# Fitting a helical minibinder to a bacterial HEPN domain protein

The site on this bacterial HEPN domain-containing protein poses a mixed chemical problem. Its helices set acidic side chains beside hydrophobic ones, and its loops present proline and leucine. A binder must cover the nonpolar surface without stranding nearby polar groups. Every structure here, and every rise, fall or lack of change in binding, is a computed estimate rather than a measurement.

Target: MEDSVRTSTKDWLEYAARDLKASVLTLNDPYLTNICLYHCQQTIEKSFKAVLEEFSLRIPKIHSVTTLYEKLPDETKENIPVDINELSTIDDIYIDARYPADLGLLPNGFPLIEQAQEIFEICSRIFADVKKYLK

Starting binder (87 residues): DDDDDEERRERRRRRAAFVMRGARKAVQRILSSGDFSEAEFLLRYLDALADYLAKLDPEFQANADEARRLRDRLARRYRAARRRRRQ

Structure prediction before any mutation:
Amino acid sequence: MEDSVRTSTKDWLEYAARDLKASVLTLNDPYLTNICLYHCQQTIEKSFKAVLEEFSLRIPKIHSVTTLYEKLPDETKENIPVDINELSTIDDIYIDARYPADLGLLPNGFPLIEQAQEIFEICSRIFADVKKYLK
Amino acid sequence: DDDDDEERRERRRRRAAFVMRGARKAVQRILSSGDFSEAEFLLRYLDALADYLAKLDPEFQANADEARRLRDRLARRYRAARRRRRQ
Repeated sequence: MEDSVRTSTKDWLEYAARDLKASVLTLNDPYLTNICLYHCQQTIEKSFKAVLEEFSLRIPKIHSVTTLYEKLPDETKENIPVDINELSTIDDIYIDARYPADLGLLPNGFPLIEQAQEIFEICSRIFADVKKYLK
Repeated sequence: DDDDDEERRERRRRRAAFVMRGARKAVQRILSSGDFSEAEFLLRYLDALADYLAKLDPEFQANADEARRLRDRLARRYRAARRRRRQ
């Protein structure tokens, strides 16, 4: 018999699902690639916060998905293994949206569609794994 | 200090690797599909990327060189495709 998921946890997952939908809608528009990446980061951030919520842990007021992952229970990390380098890249991109001149690796503006697609695949997988884990 | 500088350098390495993976995939998509409608945009992107990486730090010269090789490869295939269309 499957355990009940808390209402507040379902709320976090619903917000993550909305960000994932926004990522899908912007995924293949070269004008919106930075917006896609932003929503991908938000999907992951809210997915990890949903885990913290379900385990009644303090939810830090931070955006770093690397830090949030490190704060997840050890059991969760065993069931949802994530490449730290991928999370660190997503954190770097999120900082770039706030400080583009500092990282300047996007010299003509926004990311390529292929770059958005790579990050979307990561965030989609993490969201699916978190949803399955929290069922 | 030295720790902050190393963290910034590692962040730049991860970012450069990410950007280069996308650039490789974009060139591969155009070349494999034969759809050159985005070729001129990608050529300009690769030029700007190479120039930026070369100026950022000598550590990224290899990435800049790769971006230029990608640009040259795309340019050759794009010119060949244009010649075929004009025949």

Binder helix 1 faces the target's acidic residues and sets Phe18 among its helical side chains, while helix 2 lies along a target loop. Each round mutates the best design so far, called the parent, and is judged against it.

## Round 1: Phe18Gln + Tyr52Phe

This pair is expected to reduce affinity. Phe18 rests against target Thr89, Ile93, Gln115, Glu118 and Ile119, a pocket that glutamine only grazes. Phe52 gives up tyrosine's hydrogen bond to the backbone of target Leu103, but lies against Leu103, Gly104 and Leu105. Lost hydrophobic burial at position 18 is a plausible cause, although either mutation could contribute.

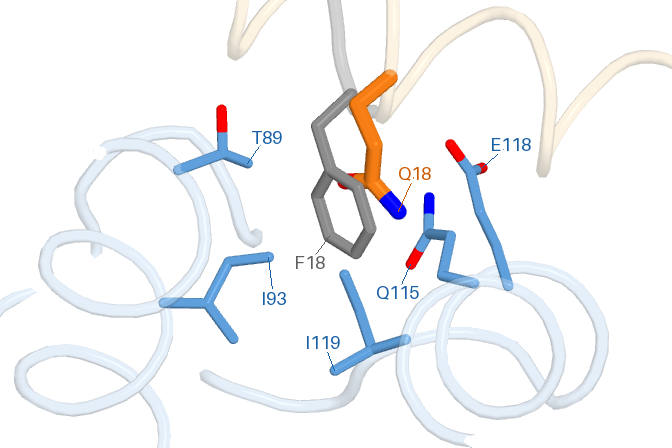
Phe18Gln beside target Thr89, Ile93, Gln115, Glu118 and Ile119, with the old side chain gray, the new one orange and target residues blue. Throughout, dashed lines are the polar contacts of just the one model drawn; the text follows the consensus of the predictions, so the two can differ.

## Round 2: Arg29Tyr + Leu53Tyr

Predicted binding is essentially unchanged, and the parent stays. Tyr29 loses arginine's salt bridge to target Glu114, while position 53, in helix 2, makes no lasting contact with either side chain. That bridge appears dispensable, at least in this pairing.

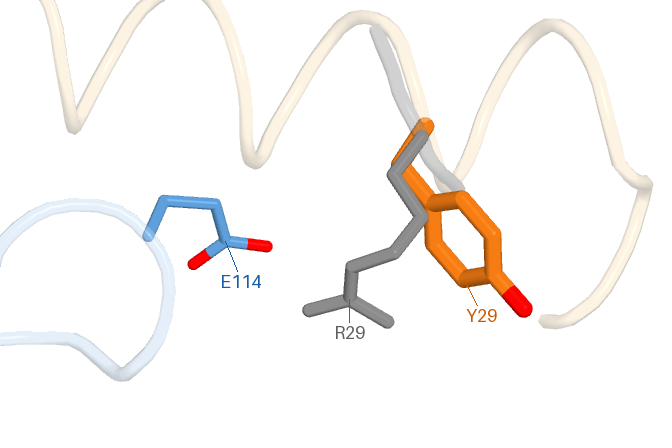
Arg29Tyr shown with target Glu114.

## Round 3: Ala26Leu

The mutant is a poorer predicted binder. In helix 1, Ala26 sits against target Glu114. Leucine also reaches target Leu112, but binder Leu42 loses its own contact with that residue. The larger side chain may displace a neighbor instead of filling empty space.

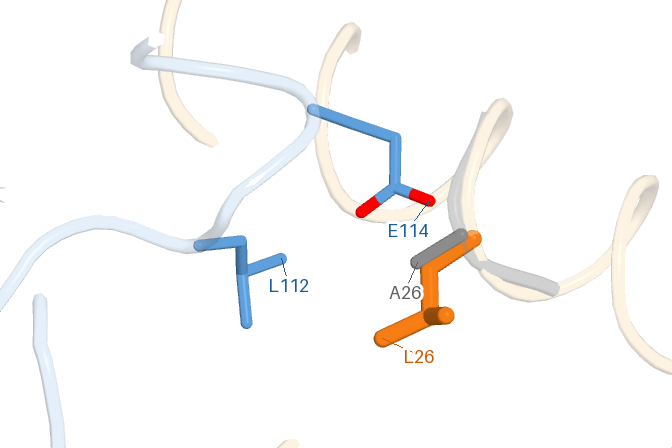
Ala26Leu beside target Leu112 and Glu114.

## Round 4: Phe18Ala + Tyr45Lys

The result is a large predicted loss. The model finds no reliable binding arrangement, so new contacts cannot be described. Alanine removes the ring from the Phe18 pocket, and lysine replaces a helix 2 tyrosine that covers target Leu112 and hydrogen-bonds to Gln115. Removing both aromatic groups probably strips the center of the interface, though their shares cannot be separated.

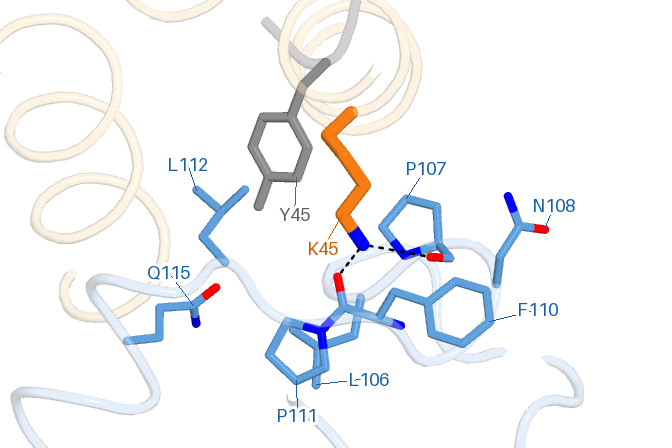
Tyr45Lys near target Pro107, Leu112, Gln115 and neighboring loop residues.

## Round 5: Arg14Lys

This mutation is neutral in the model and is not kept. Arg14, in helix 1, touches target Ser88 and forms a salt bridge with Asp92; lysine lies against Asn85 instead. The position seems able to change partners at little cost.

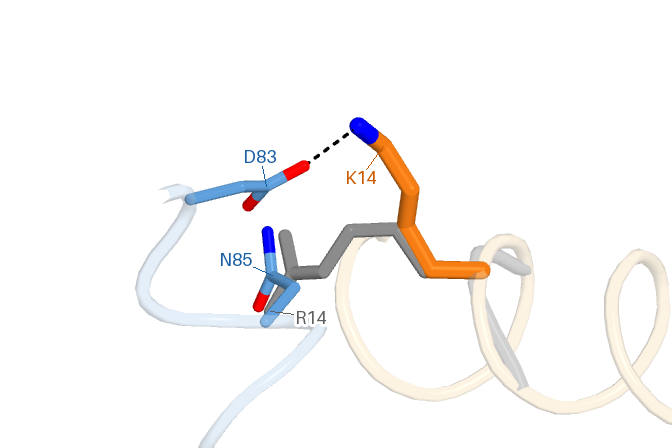
Arg14Lys near target Asp83 and Asn85, with the old binder laid onto the new pose.

## Round 6: Arg12Lys + Arg21Glu

Together these mutations are predicted to diminish binding. Arg12 only brushes target Asp102, and lysine makes no steady contact. Glu21 loses arginine's salt bridge to target Glu118 and brings a negative charge to an acidic surface, making it the likelier culprit in this helix 1 pair.

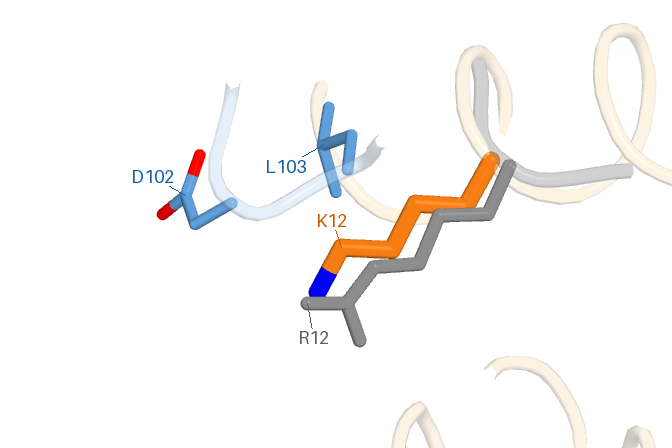
Arg12Lys near target Asp102 and Leu103.

## Round 7: Arg21His

By the model, this variant is less likely to bind. Histidine is shorter than arginine and mostly uncharged at neutral pH, and it scarcely reaches target Glu118. This single mutation suggests that losing the salt bridge is costly even without charge reversal.

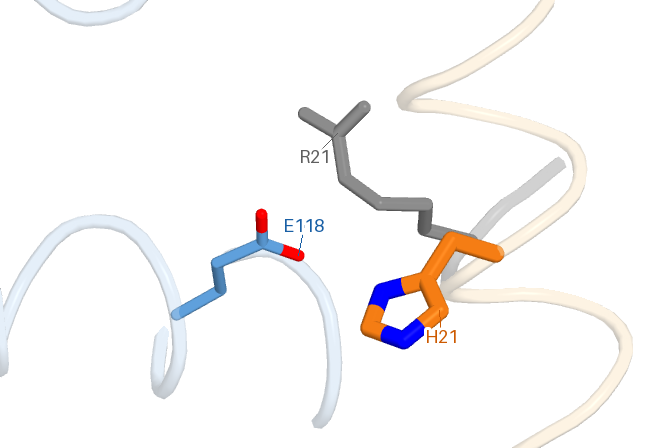
Arg21His opposite target Glu118.

## Round 8: Gly22His + Tyr45Val

Expected affinity falls sharply, and no dependable complex emerges. In the parent, Gly22 of helix 1 lightly contacts target Leu112, Glu114 and Gln115, where histidine may not fit. Valine, meanwhile, lacks tyrosine's reach and its hydrogen bond to Gln115. Either change could disrupt the interface.

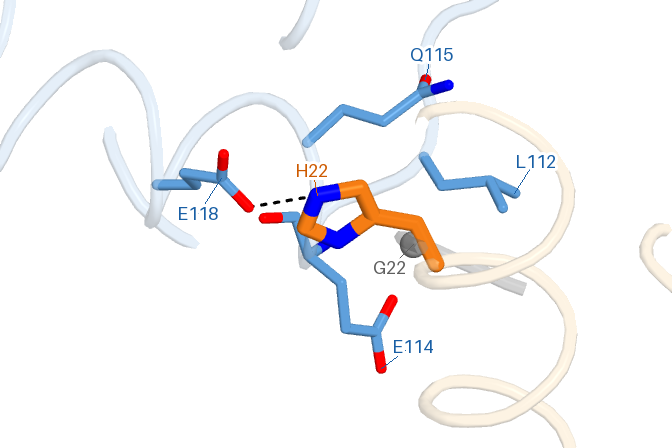
Gly22His among target Leu112, Glu114, Gln115 and Glu118.

## Round 9: Glu38Asp + Leu49Ala

The pair gives a predicted gain and becomes the parent. Loop position 38 has no stable target contact before or after. In helix 2, Ala49 meets target Pro107, which leucine did not, and binder Val19 and Tyr45 also settle against that proline. The backbone hydrogen bond to target Gln115 passes from Val19 to Phe18. A smaller side chain may let the target loop approach, though Ala49 is not tested alone.

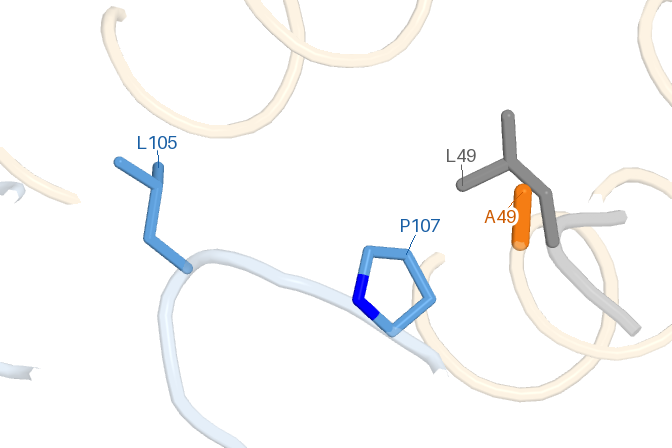
Leu49Ala beside target Leu105 and Pro107.

## Round 10: Leu31Ile

The model shows no appreciable change in affinity, so Leu31 stays. Neither isomer engages the target from this helix 1 position, consistent with a conservative swap outside the interface.

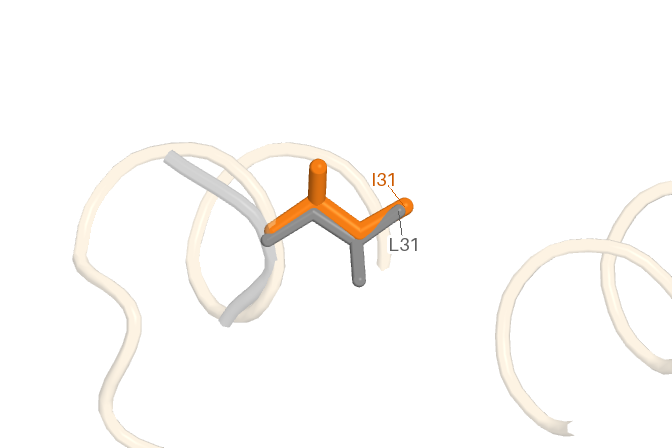
Leu31Ile, with no target residue close enough to be drawn.

## Round 11: Ala26Ser + Arg29Ser

A predicted loss follows. Ser26 replaces alanine's packing against target Glu114 with a hydrogen bond, while Ser29 gives up the salt bridge and hardly touches that glutamate. Since round 2 tolerates losing the bridge, suspicion falls on position 26, where a hydroxyl may not repay the cost of shedding water. The pairing leaves this uncertain.

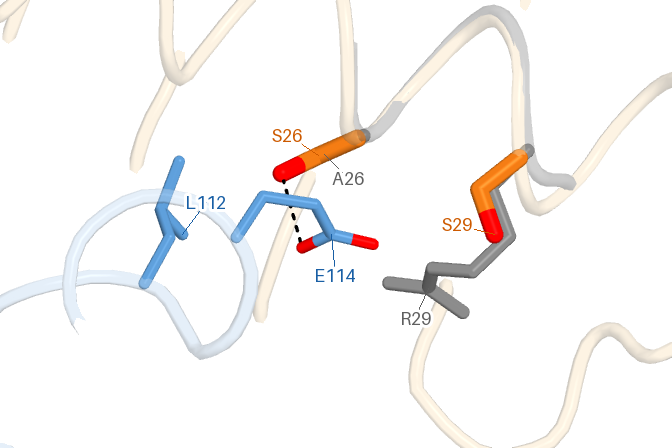
Ala26Ser and Arg29Ser beside target Leu112 and Glu114.

## Round 12: Phe18Thr + Phe41Ser

This variant is a poorer predicted binder. Thr18 keeps the backbone hydrogen bond to target Gln115 and touches Leu105, but vacates phenylalanine's pocket. Ser41, in helix 2, loses faint contacts with target Asn108 and Leu112, and binder Val19 and Ala49 leave Pro107. As in rounds 1 and 4, the outcome fits a need for hydrophobic bulk at position 18.

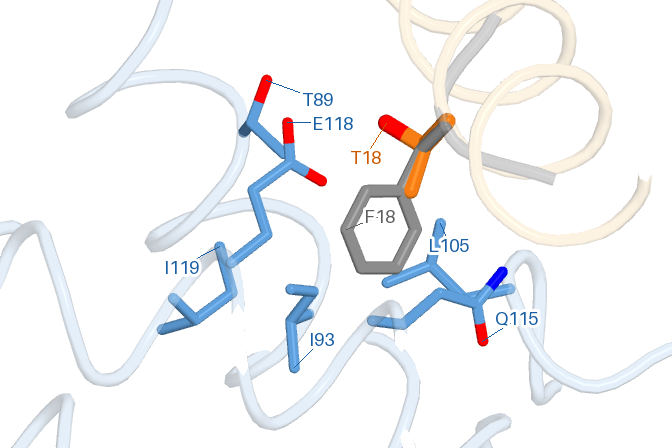
Phe18Thr with target Thr89, Ile93, Leu105, Gln115, Glu118 and Ile119.

## Round 13: Gly22Leu + Tyr45Phe

These mutations are predicted to diminish binding greatly, leaving no trustworthy pose. Phenylalanine keeps the ring that lies against target Pro107 and Leu112, but cannot make tyrosine's hydrogen bond to Gln115. Leucine adds bulk where glycine lets helix 1 pass close to the target. Crowding, the missing hydroxyl or both could be responsible.

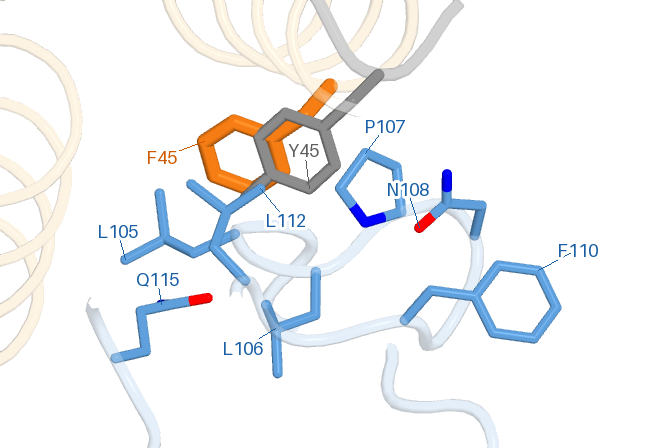
Tyr45Phe near target Pro107, Leu112, Gln115 and neighboring loop residues.

## Round 14: Ala23Ser + Leu42Ala

This combination is expected to enhance affinity and is carried forward. Position 23, in helix 1, skims target Leu112 as either alanine or serine. Shortening Leu42 in helix 2 loosens its contact with Leu112, which now rests against binder Ala26. The helices may seat differently around that leucine, but neither mutation can take sole credit.

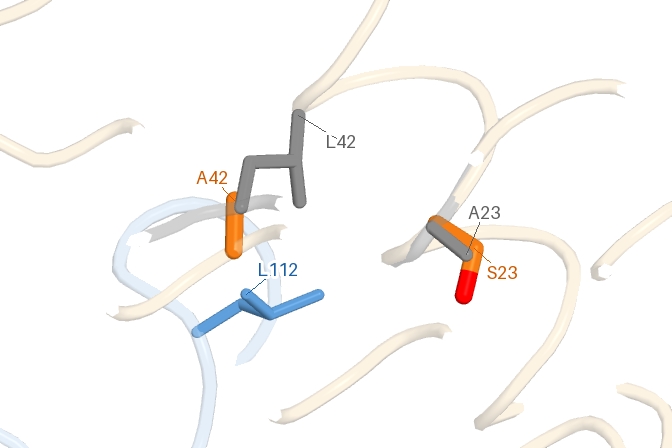
Leu42Ala and Ala23Ser around target Leu112.

## Round 15: Arg14His + Asp38Glu

Predicted affinity holds level, and the parent is retained. His14 trades arginine's contacts with target Ser88 and Asp92 for packing against Asn85 and Glu86 and a hydrogen bond to Thr89. Binder Arg15 now bridges to Asp92, perhaps compensating. Glu38 lies against target Pro30, which aspartate only grazes.

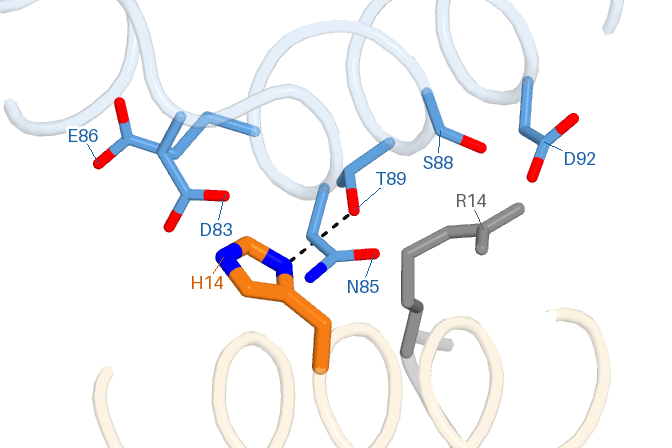
Arg14His near target Asn85, Glu86, Ser88, Thr89 and Asp92.

## Round 16: Phe41Met

The mutant is more likely to bind, by the model, and becomes the parent. Phe41 makes only slight contact with target Pro30, whereas methionine nestles against it, perhaps because its flexible, nonpolar chain fits the proline ring better. Elsewhere, binder Arg11 and Arg15 form salt bridges with target Asp92, while Arg14 leaves Asp92 and Ser88 to hydrogen-bond with Asn85. The mutation accounts for the predicted gain, but these distant shifts may be part of its mechanism.

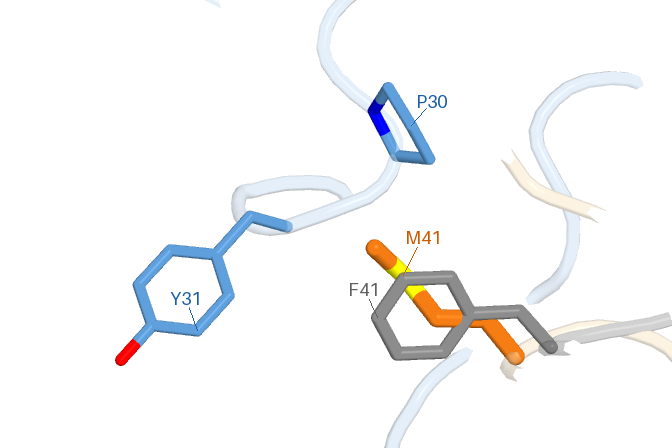
Phe41Met beside target Pro30 and Tyr31.

## The resulting design

The best design carries Ala23Ser + Glu38Asp + Phe41Met + Leu42Ala + Leu49Ala. It is a far better predicted binder than the starting design, and its interface is modelled with confidence.

Final binder: DDDDDEERRERRRRRAAFVMRGSRKAVQRILSSGDFSDAEMALRYLDAAADYLAKLDPEFQANADEARRLRDRLARRYRAARRRRRQ

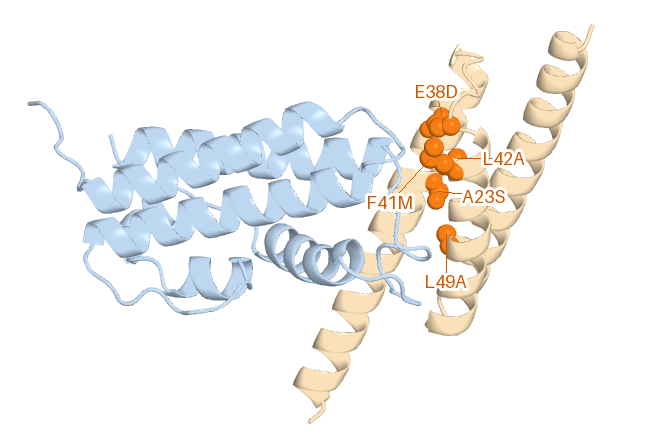
The final complex, with the target pale blue, the binder pale orange and side chains that differ from the start as orange spheres.

## What this target wants

The predictions favor an aromatic center. Binder Phe18 fills the pocket around target Ile93, Leu105 and Ile119, while Tyr45 covers Pro107 and Leu112 and hydrogen-bonds to Gln115. Every variant replacing either is a poorer predicted binder, although each also carries a second mutation.

Around this center, the model prefers small binder side chains: Gly22, Ala26, Ala42 and Ala49. The evidence is most direct at position 26, since the others change only in pairs. Flexible, nonpolar Met41 suits target Pro30, and Ala48 and Tyr52 extend the cover over Pro107.

Along the acidic surface, the predictions favor Arg21 opposite target Glu118. Binder Arg11 and Arg15 pair with Asp92 but are never varied, while positions 14 and 29 appear more forgiving.

The changes to avoid, by the model, are small or polar residues at binder position 18, loss of Tyr45, added bulk at 22 or 26, and loss of the positive charge at 21.